Side-chain swaps in a nanobody against a molybdopterin synthase sulfur carrier subunit

The target, the molybdopterin synthase sulfur carrier subunit from Basidiomycota, has this sequence: MSNGTPSVRVLYFASARTTIGHSSETISLPTTPFPLASLITLIANKYSSRGAEAVLRTCRWSVDNTLIEIDELIEWTLHGREEVAAIPPVSGG

The binder is a nanobody (VHH), and its starting sequence is: QLQLVESGGGLVQAGGSMRLSCAASRNVEYFTMGWHRQAPGKQRELVARILGDSTDYADSVKGRFTISRDNTKNTVYLQMNSLKVEDTAVYYCAADLIGADGHYWGQGTQVTVSS

A model of the two together, with the target as the first chain:
């Protein structure tokens, strides 16, 4: 039987992928439930030397292909095994 | 909703120290928190910001001001040392969330530095 911390897969598209340097990674959740906003902060901190905060601020976010509305971001929680996507604006805003 | 309340401002002599506090109505661990200031006749300017363990400061305050936070109290601090007359301003606490639209602001607290 495996013992592991719950984790999520994070996908990075377009300028998020370029800035961060990969298209995806698995991130362990420090707790469950874990707020999506906390995950975004963890990613921003992990890649702070690459200036990730700026690109991540332009992104919309999805969880299991459901786009998360701006006003839901602080309340949305993760439990493990979700797929989270960072989706920068298409027009480059 | 997020409410921010600043405190700790007042009158201080040049060379002195002061600590501002910003109490948040809820947990702000994943917000970018900051202090801005607006001197009379000037535009509001960023003074300091904190996100996670990362901090940034305006050049005019580097080495003199320190932003910090205590997430157990939902409070952000600005320690201001070696104060100068040009630091006189209304200081505003600000918060924003990565990926969210809009900013939250406090009402401001006056800091007056006398020579």
């Amino acid at each position: 039987m495996s013992n592991g911390t719950p984790s999520v897969r994070v996908l990075y598209f377009a300028s998020a992928r370029t800035t961060i340097g990969h298209s995806s990674e698995t991130i362990s959740l420090p707790t469950t439930p874990f707020p999506l906003a906390s995950l975004i902060t963890l990613i921003a901190n992990k890649y702070s030397s690459r200036g990730a905060e700026a690109v991540l601020r332009t992104c919309r976010w999805s969880v299991d292909n459901t786009l998360i509305e701006i006003d839901e971001l602080i309340e949305w929680t993760l439990h493990g095994r979700e797929e989270v996507a960072a989706i920068p604006p298409v027009s480059g805003g | 909703q997020l409410q921010l309340v600043e405190s700790g401002g007042g009158l201080v002599q040049a060379g002195g120290s002061m600590r501002l506090s910003c109490a948040a109505s809820r947990n702000v661990e994943y917000f970018t928190m900051g202090w801005h200031r607006q001197a009379p006749g000037k535009q509001r300017e960023l003074v300091a910001r904190i996100l996670g363990d990362s901090t940034d400061y305006a050049d005019s305050v580097k080495g003199r001001f320190t932003i910090s936070r205590d997430n157990t109290k939902n409070t952000v601090y600005l320690q201001m040392n070696s104060l100068k007359v040009e630091d006189t301003a209304v200081y505003y606490c600000a918060a924003d969330l990565i990926g969210a639209d809009g900013h939250y602001w406090g009402q401001g607290t006056q800091v007056t530095v006398s020579s």

The site is mostly helical. It offers the hydrophobic target residues Ala37, Ile40, Leu42, Leu56, Ile70, Leu73 and Ile74, the polar Ser38, Thr41 and Asn45, and the charged Glu53, Arg57, Asp71 and Glu75, with Pro30 and Phe34 in a neighbouring loop. Numbering is sequential along each chain and follows no antibody scheme. All structures and binding effects described here are predicted by computation, and none has been measured in a laboratory. Each round starts from the best design so far, and its swaps are carried forward only if they improve on it.

Round 1 combines Y30I in CDR1 with L97I in CDR3. The binder's Tyr30 rests against target Ser38 and Thr41, with a backbone hydrogen bond to the latter, while its Leu97 meets target Ala37 and Ile74. The modelled interaction gets much weaker. No reliable placement of the binder emerges, and this round alone cannot divide the blame between the swaps.

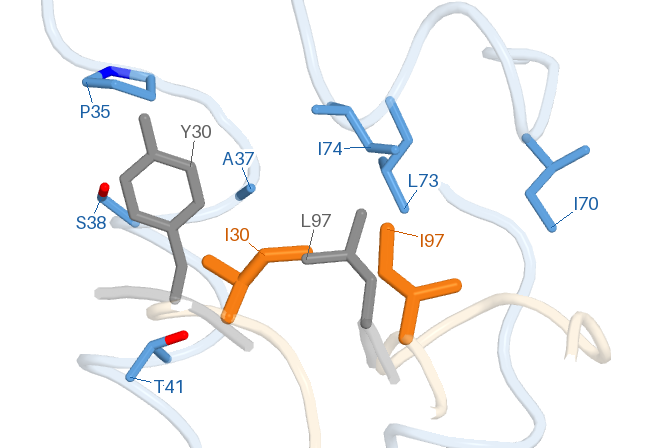
Y30I and L97I, with old side chains in gray, new ones in orange, and target residues including Ala37, Ser38, Thr41 and Ile74 in blue. Throughout, dashed lines are the polar contacts of just the one model drawn; the text follows the consensus of the predictions, so the two can differ.

Round 2 makes Y30D alone, replacing the ring beside target Ser38 and Thr41 with a short acid. The predicted interaction is weaker, and the binder's position becomes uncertain. Lost aromatic surface and the cost of burying a charge are both plausible causes.

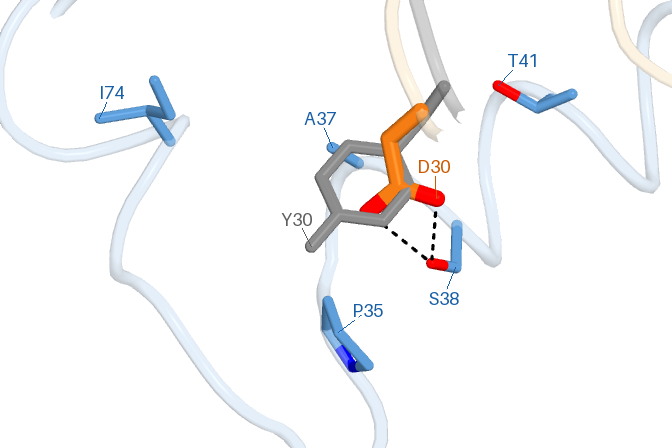
Y30D near target Pro35, Ala37, Ser38 and Thr41.

In round 3, Y30V accompanies I98Y. Tyr30 again starts against target Ser38 and Thr41, and Ile98 of CDR3 sits among target Ile40, Glu53, Leu56 and Arg57. Together the swaps weaken the modelled interaction greatly. There is no dependable structure to inspect, but tyrosine may be too large for the recess at position 98, and valine too small to replace a ring.

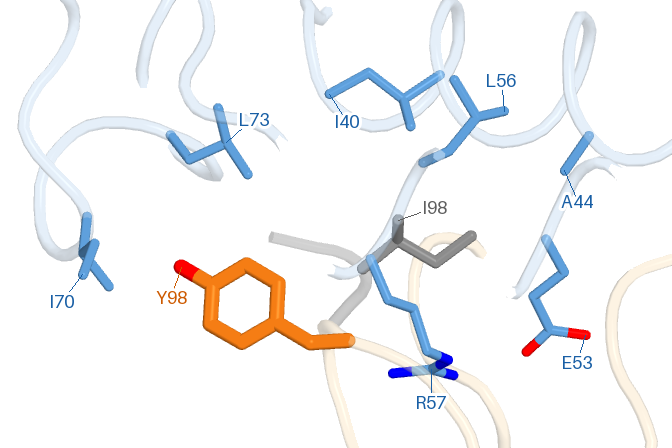
I98Y, overlaid on the earlier design's pose, among target Ile40, Glu53, Leu56 and Arg57.

Round 4 changes adjacent CDR3 residues with D96N and L97W. Asp96 forms a salt bridge with target Arg57, and Leu97 lies against target Ala37 and Ile74. The result is a far weaker modelled interaction, without a trustworthy binding arrangement. Removing the charge, adding a bulky indole, or both could be responsible.

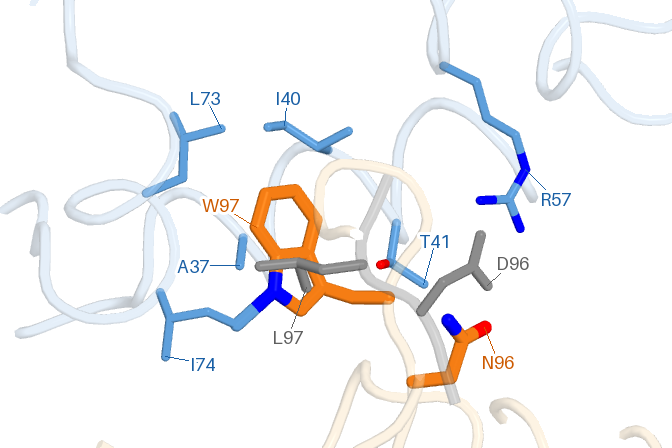
D96N and L97W with target Ala37, Ile40, Arg57 and Ile74.

Round 5 tests L97I by itself, moving the branch point of the side chain that meets target Ala37 and Ile74. The modelled interaction gets stronger, and the swap is kept. Ile97 only grazes target Ala37, Arg57 and Ile74, but the binder's Leu2 now reaches Ile74, and its Tyr30 gains contact with target Pro30 and a backbone hydrogen bond to Ser38. The benefit may therefore lie in how the rest of the binder settles. This result also points to Y30I as the harmful swap in round 1.

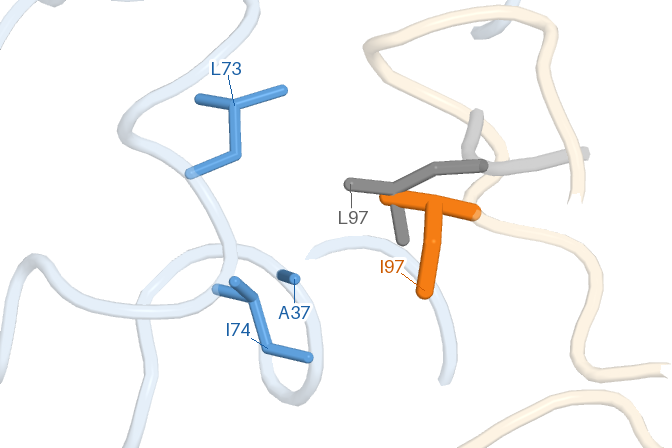
L97I beside target Ala37, Leu73 and Ile74.

Round 6 introduces G52L in CDR2, where glycine has no lasting contact with the target. The computed interaction strengthens, making this the best design so far. Leu52 brushes target Leu42 and Asn45, while a salt bridge from the binder's Asp101 to target Arg57 is lost. A little extra hydrophobic cover may help, although such light contact is an incomplete explanation.

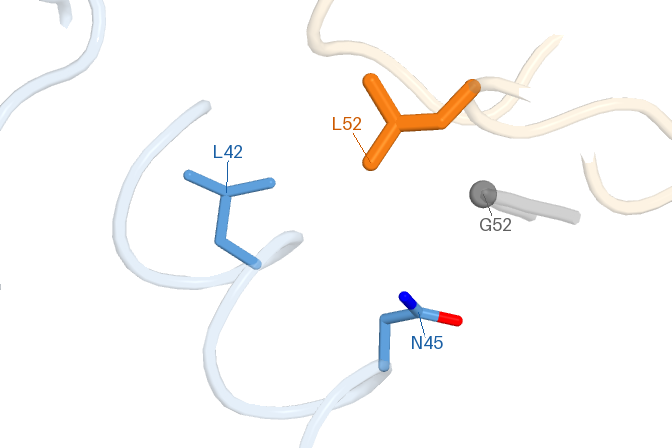
G52L with target Leu42 and Asn45.

Round 7 brings together R26Y, I97R and G99I. Arg26 in CDR1 lies on target Ile74 and pairs with Glu75. In CDR3, Ile97 lightly touches target Ala37, Arg57 and Ile74, and Gly99 skims target Ile70 and Leu73. The modelled interaction becomes much weaker. Tyr26 holds no steady contact, Arg97 makes a backbone hydrogen bond to target Arg57, and Ile99 presses on target Ala37, Leu73 and Ile74. The binder shifts, drawing its Tyr30 from target Pro30 toward Thr41. The new contacts apparently cannot offset that shift, the lost salt bridge or the added positive charge near Arg57.

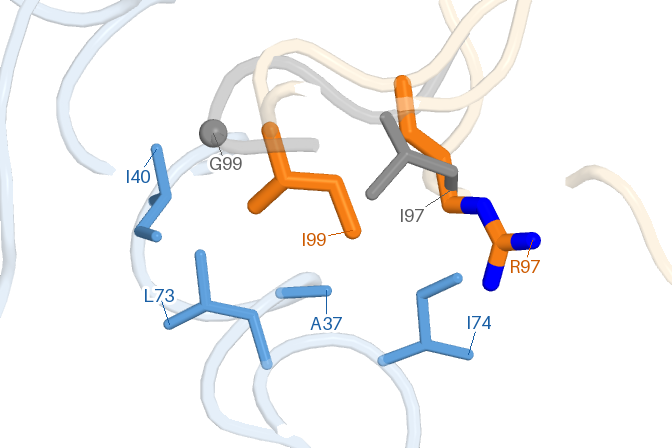
G99I and I97R with target Ala37, Ile40, Leu73 and Ile74.

Round 8 makes Y30P. In the best design so far, Tyr30 lies against target Pro30, Phe34 and Leu42, with a backbone hydrogen bond to Ser38. Predicted binding weakens sharply, and the complex cannot be modelled with confidence. Proline removes the aromatic ring and constrains the backbone, either of which could unsettle CDR1.

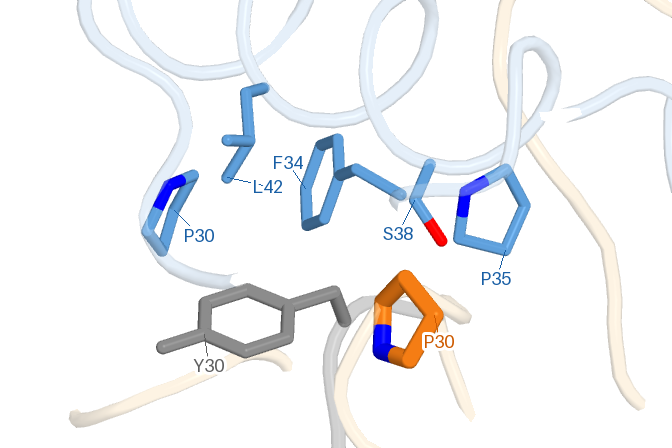
Y30P, superimposed on the earlier design's pose, near target Pro30, Phe34, Ser38 and Leu42.

Round 9 tries Y30L against the same patch of target Pro30, Phe34 and Leu42. Here too the modelled interaction is far weaker, with no convincing placement. Hydrophobicity alone seems insufficient, which suggests that the reach or flat shape of tyrosine matters.

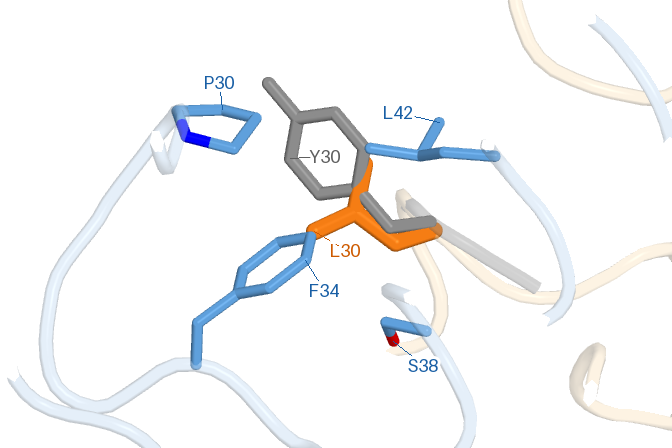
Y30L, placed on the earlier design's pose, with target Pro30, Phe34, Ser38 and Leu42.

Round 10 pairs I97L with D101L in CDR3. Ile97 has its light contacts with target Ala37, Arg57 and Ile74, and Asp101 just reaches target Ile70. The modelled interaction gets weaker. Both leucines make firmer contact, Leu97 with target Ala37 and Ile74 and Leu101 with Ile70. However, the binder's Arg26 loses its salt bridge, and its Tyr30 loses the contacts gained in round 5. Closer local packing seems to come at the expense of CDR1.

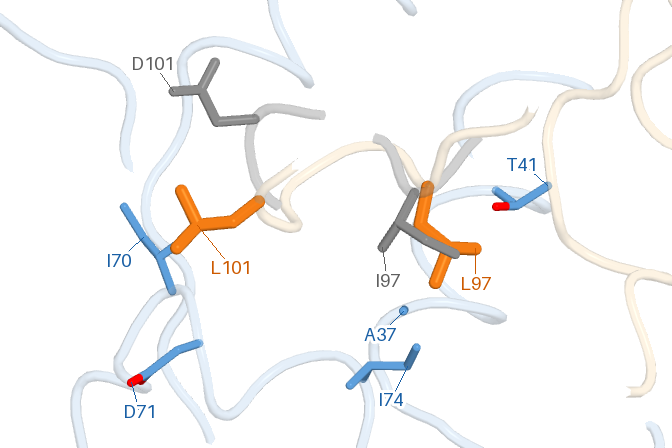
I97L and D101L with target Ala37, Ile70, Asp71 and Ile74.

In round 11, I98V trims a carbon from the side chain lodged among target Ile40, Glu53, Leu56 and Arg57. This weakens the computed interaction. Val98 keeps the same neighbours, but the binder's Tyr30 slips from target Pro30 toward Thr41, and its Phe31 leaves target Ser38. Valine probably fills the recess less well, with effects that spread across the interface.

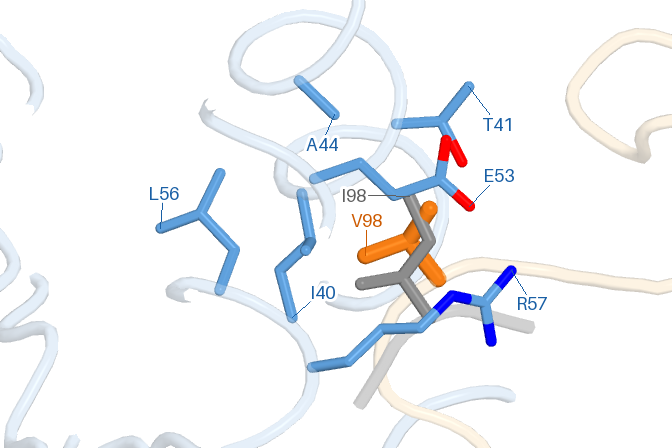
I98V among target Ile40, Glu53, Leu56 and Arg57.

Round 12 combines R26N, F31I and L52I. Arg26 engages target Ile74 and Glu75, Phe31 in CDR1 covers target Ala37, Ser38 and Ile74, and Leu52 brushes target Leu42 and Asn45. The modelled interaction grows stronger, and all three swaps are carried forward. Asn26 retains Ile74 without the salt bridge, Ile31 retains Ala37 and Ile74, and Ile52 grazes Leu42. Elsewhere in the binder, Tyr30 gains packing against target Ser38 and Ile97 against target Leu73, while Tyr104 leaves Ile74. A smaller residue at 31 may let its neighbours settle closer, but no swap is isolated here.

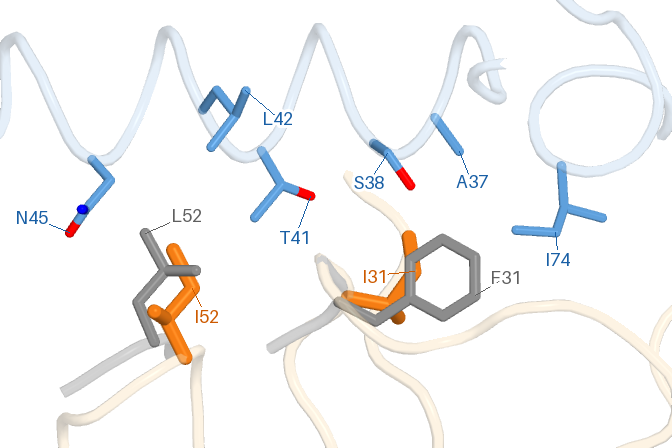
F31I and L52I with target Ala37, Ser38, Leu42, Asn45 and Ile74.

Round 13 makes D96G, removing a carboxylate that pairs with target Arg57 but also lies near the like charge of target Glu53. The modelled interaction is essentially unchanged, so Asp96 stays. Gly96 has no steady contact, but the binder's Asp101 takes up a salt bridge to Arg57, and its Tyr104 hydrogen bonds to the backbone of target Asp71. These gains, with relief of the repulsion, may balance the loss.

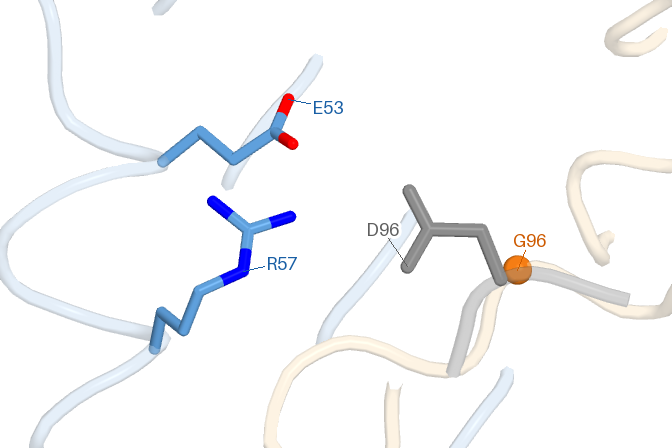
D96G with target Glu53 and Arg57.

Round 14 replaces the same aspartate, beside target Glu53 and Arg57, through D96S. A much weaker predicted interaction follows. Ser96 hydrogen bonds to Arg57, and no substitute salt bridge appears. A neutral hydrogen bond may be a poor replacement for an ion pair, whereas glycine perhaps frees the loop to bring in another acid.

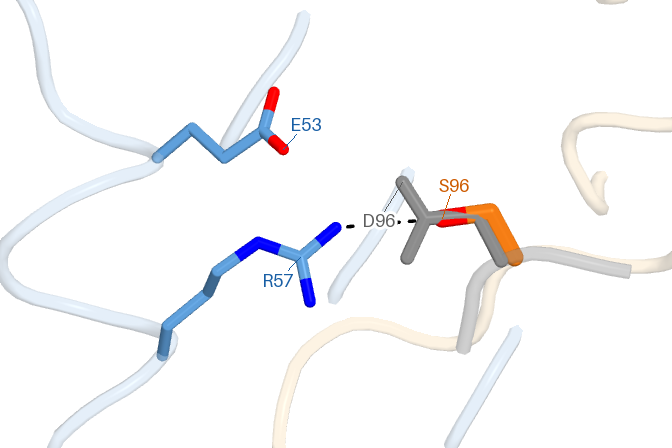
D96S beside target Glu53 and Arg57.

Round 15 applies Y30N, G99E and D101G. Tyr30 covers target Pro30, Phe34, Ser38 and Leu42, Gly99 skims target Leu56, Arg57, Ile70 and Leu73, and Asp101 just reaches Ile70. The modelled interaction weakens greatly, leaving the binder without a reliable position. Loss of the tyrosine fits earlier results, though the CDR3 swaps may contribute.

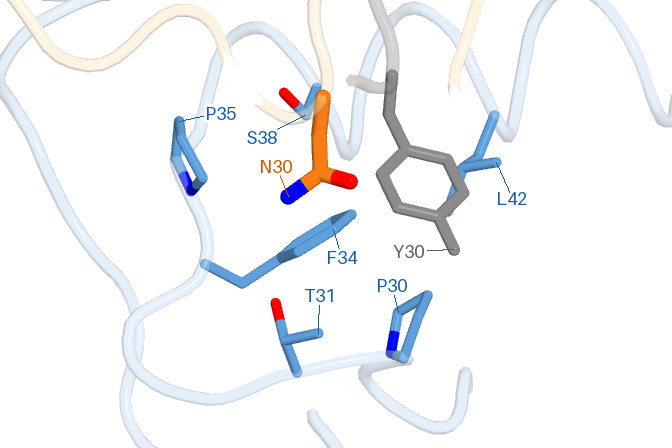
Y30N near target Pro30, Phe34, Ser38 and Leu42.

Round 16 consists of I31L, L51V and H103T. Ile31 contacts target Ala37 and Ile74, Leu51 in CDR2 lies on target Thr41 and Asn45, and His103 in CDR3 has no stable partner on the target. The computed interaction comes out far weaker. Leu31 keeps only Ala37, Val51 scarcely reaches Thr41, and Thr103 remains unengaged. The binder's Ile52 gains target Asn45, while its Asn26 loses Ile74. Shortening residue 51 is a plausible cause, but an indirect effect of Thr103 cannot be excluded.

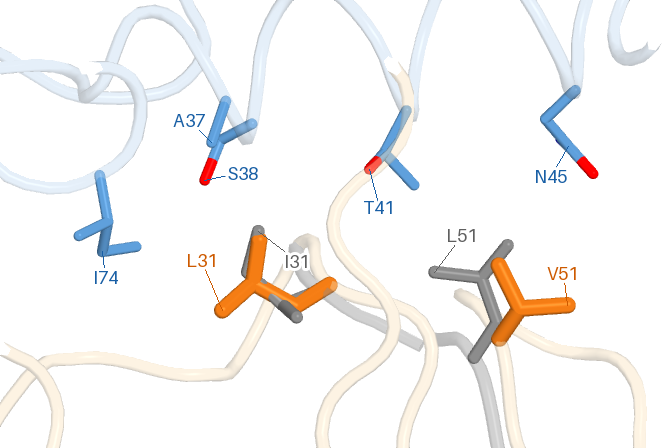
I31L and L51V with target Ala37, Thr41, Asn45 and Ile74.

Round 17 joins N26W to Y30S. Asn26 rests on target Ile74, and Tyr30 on target Pro30, Phe34, Ser38 and Leu42. The pair makes the modelled interaction much weaker. Despite its size, Trp26 only grazes Ile74, and Ser30 makes faint contact with target Phe34, Ser38 and Thr41. The binder's Gln1, Ile31 and Ile97 also lose contacts, consistent with the tyrosine steadying a wider area, although the tryptophan may share responsibility.

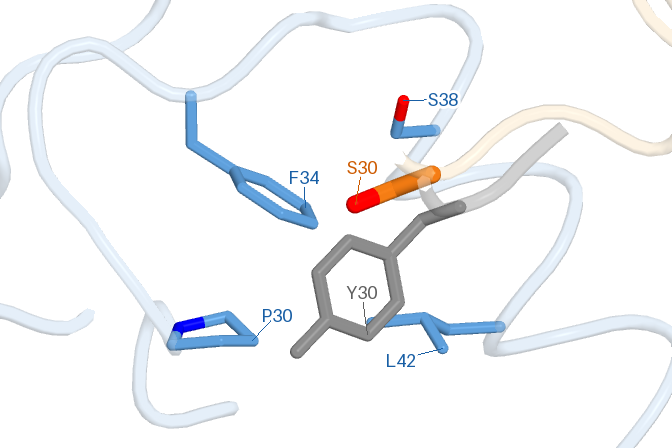
Y30S with target Pro30, Phe34, Ser38 and Leu42.

Round 18 combines I31L with D101N. Ile31 starts against target Ala37 and Ile74, and Asp101 at the edge of target Ile70. The modelled interaction gets stronger, and both swaps are retained. Leu31 meets target Ala37 and Ser38, Asn101 lies against target Arg57, and the binder's Tyr104 returns to Ile74, though its Asn26, Tyr30 and Ile97 each give up some packing. The new contact with Arg57 may help, but the credit cannot be divided. Since leucine is tolerated at 31, L51V or H103T becomes the likelier cause in round 16.

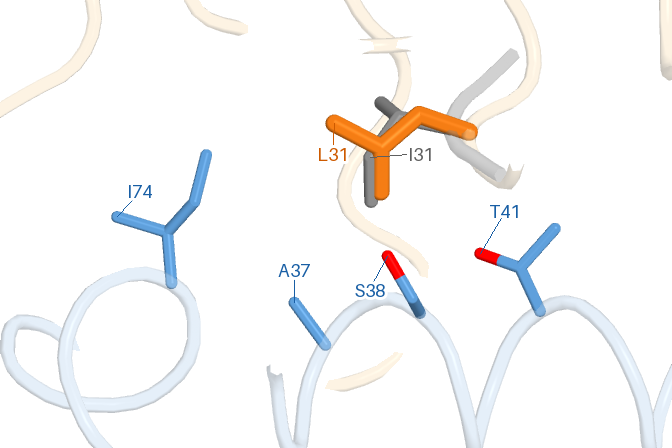
I31L with target Ala37, Ser38, Thr41 and Ile74.

Round 19 makes N26R and I52L, where Asn26 lightly touches target Glu75 and Ile52 grazes target Leu42. The predicted interaction strengthens, and the swaps are kept. Arg26 lies along target Ile74, hydrogen bonds to its backbone and forms a salt bridge with Glu75, while Leu52 still only brushes Leu42. The contacts suggest that the long, positive arginine contributes more, though neither swap is tested alone.

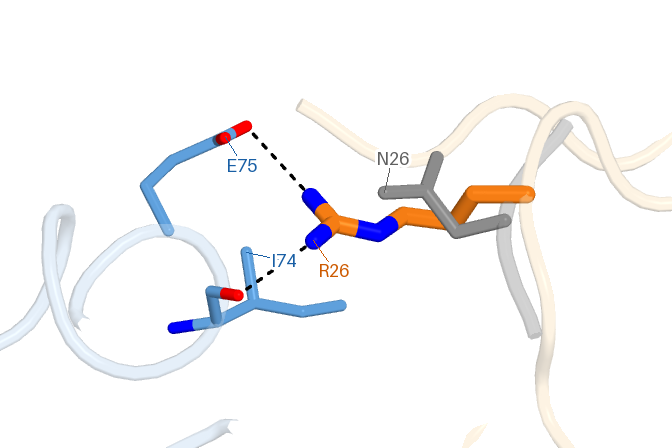
N26R with target Ile74 and Glu75.

The design from round 19 is the best overall. It differs from the start by F31L, G52L, L97I and D101N, and has a confidently predicted interface and a far stronger modelled interaction. Its sequence is: QLQLVESGGGLVQAGGSMRLSCAASRNVEYLTMGWHRQAPGKQRELVARILLDSTDYADSVKGRFTISRDNTKNTVYLQMNSLKVEDTAVYYCAADIIGANGHYWGQGTQVTVSS

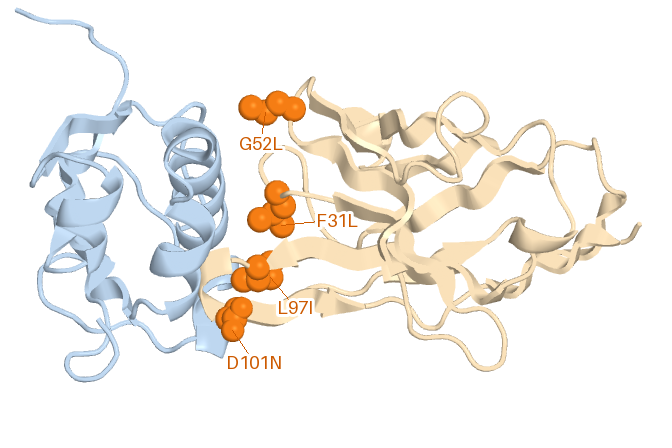
The whole final complex, with the target in pale blue, the binder in pale orange, and side chains that differ from the start as orange spheres.

Against this target, the predictions favor an interface carried by Tyr30 and Ile98 of the binder. The tyrosine ring covers target Pro30, Phe34 and Leu42, and every variant lacking it fares worse. The isoleucine fills the recess formed by target Ile40, Glu53, Leu56 and Arg57, where even valine falls short. Complementary charges support this packing, with Arg26 facing target Glu75 and Asp96 facing target Arg57, although asparagine at 26 appears in improved designs and glycine at 96 is tolerated when Asp101 takes over the salt bridge.

Around this core, the predictions favor medium aliphatic side chains on the binder, namely leucine at 31, 51 and 52 and isoleucine at 97, together with a neutral amide at 101. The binder's Leu2 and Tyr104 help cover target Ile74, and its Gln1 makes a backbone hydrogen bond to Glu75. The changes to avoid are replacing Tyr30, resizing Ile98, leaving target Arg57 without an acidic partner, and adding CDR3 packing that pulls CDR1 from its contacts.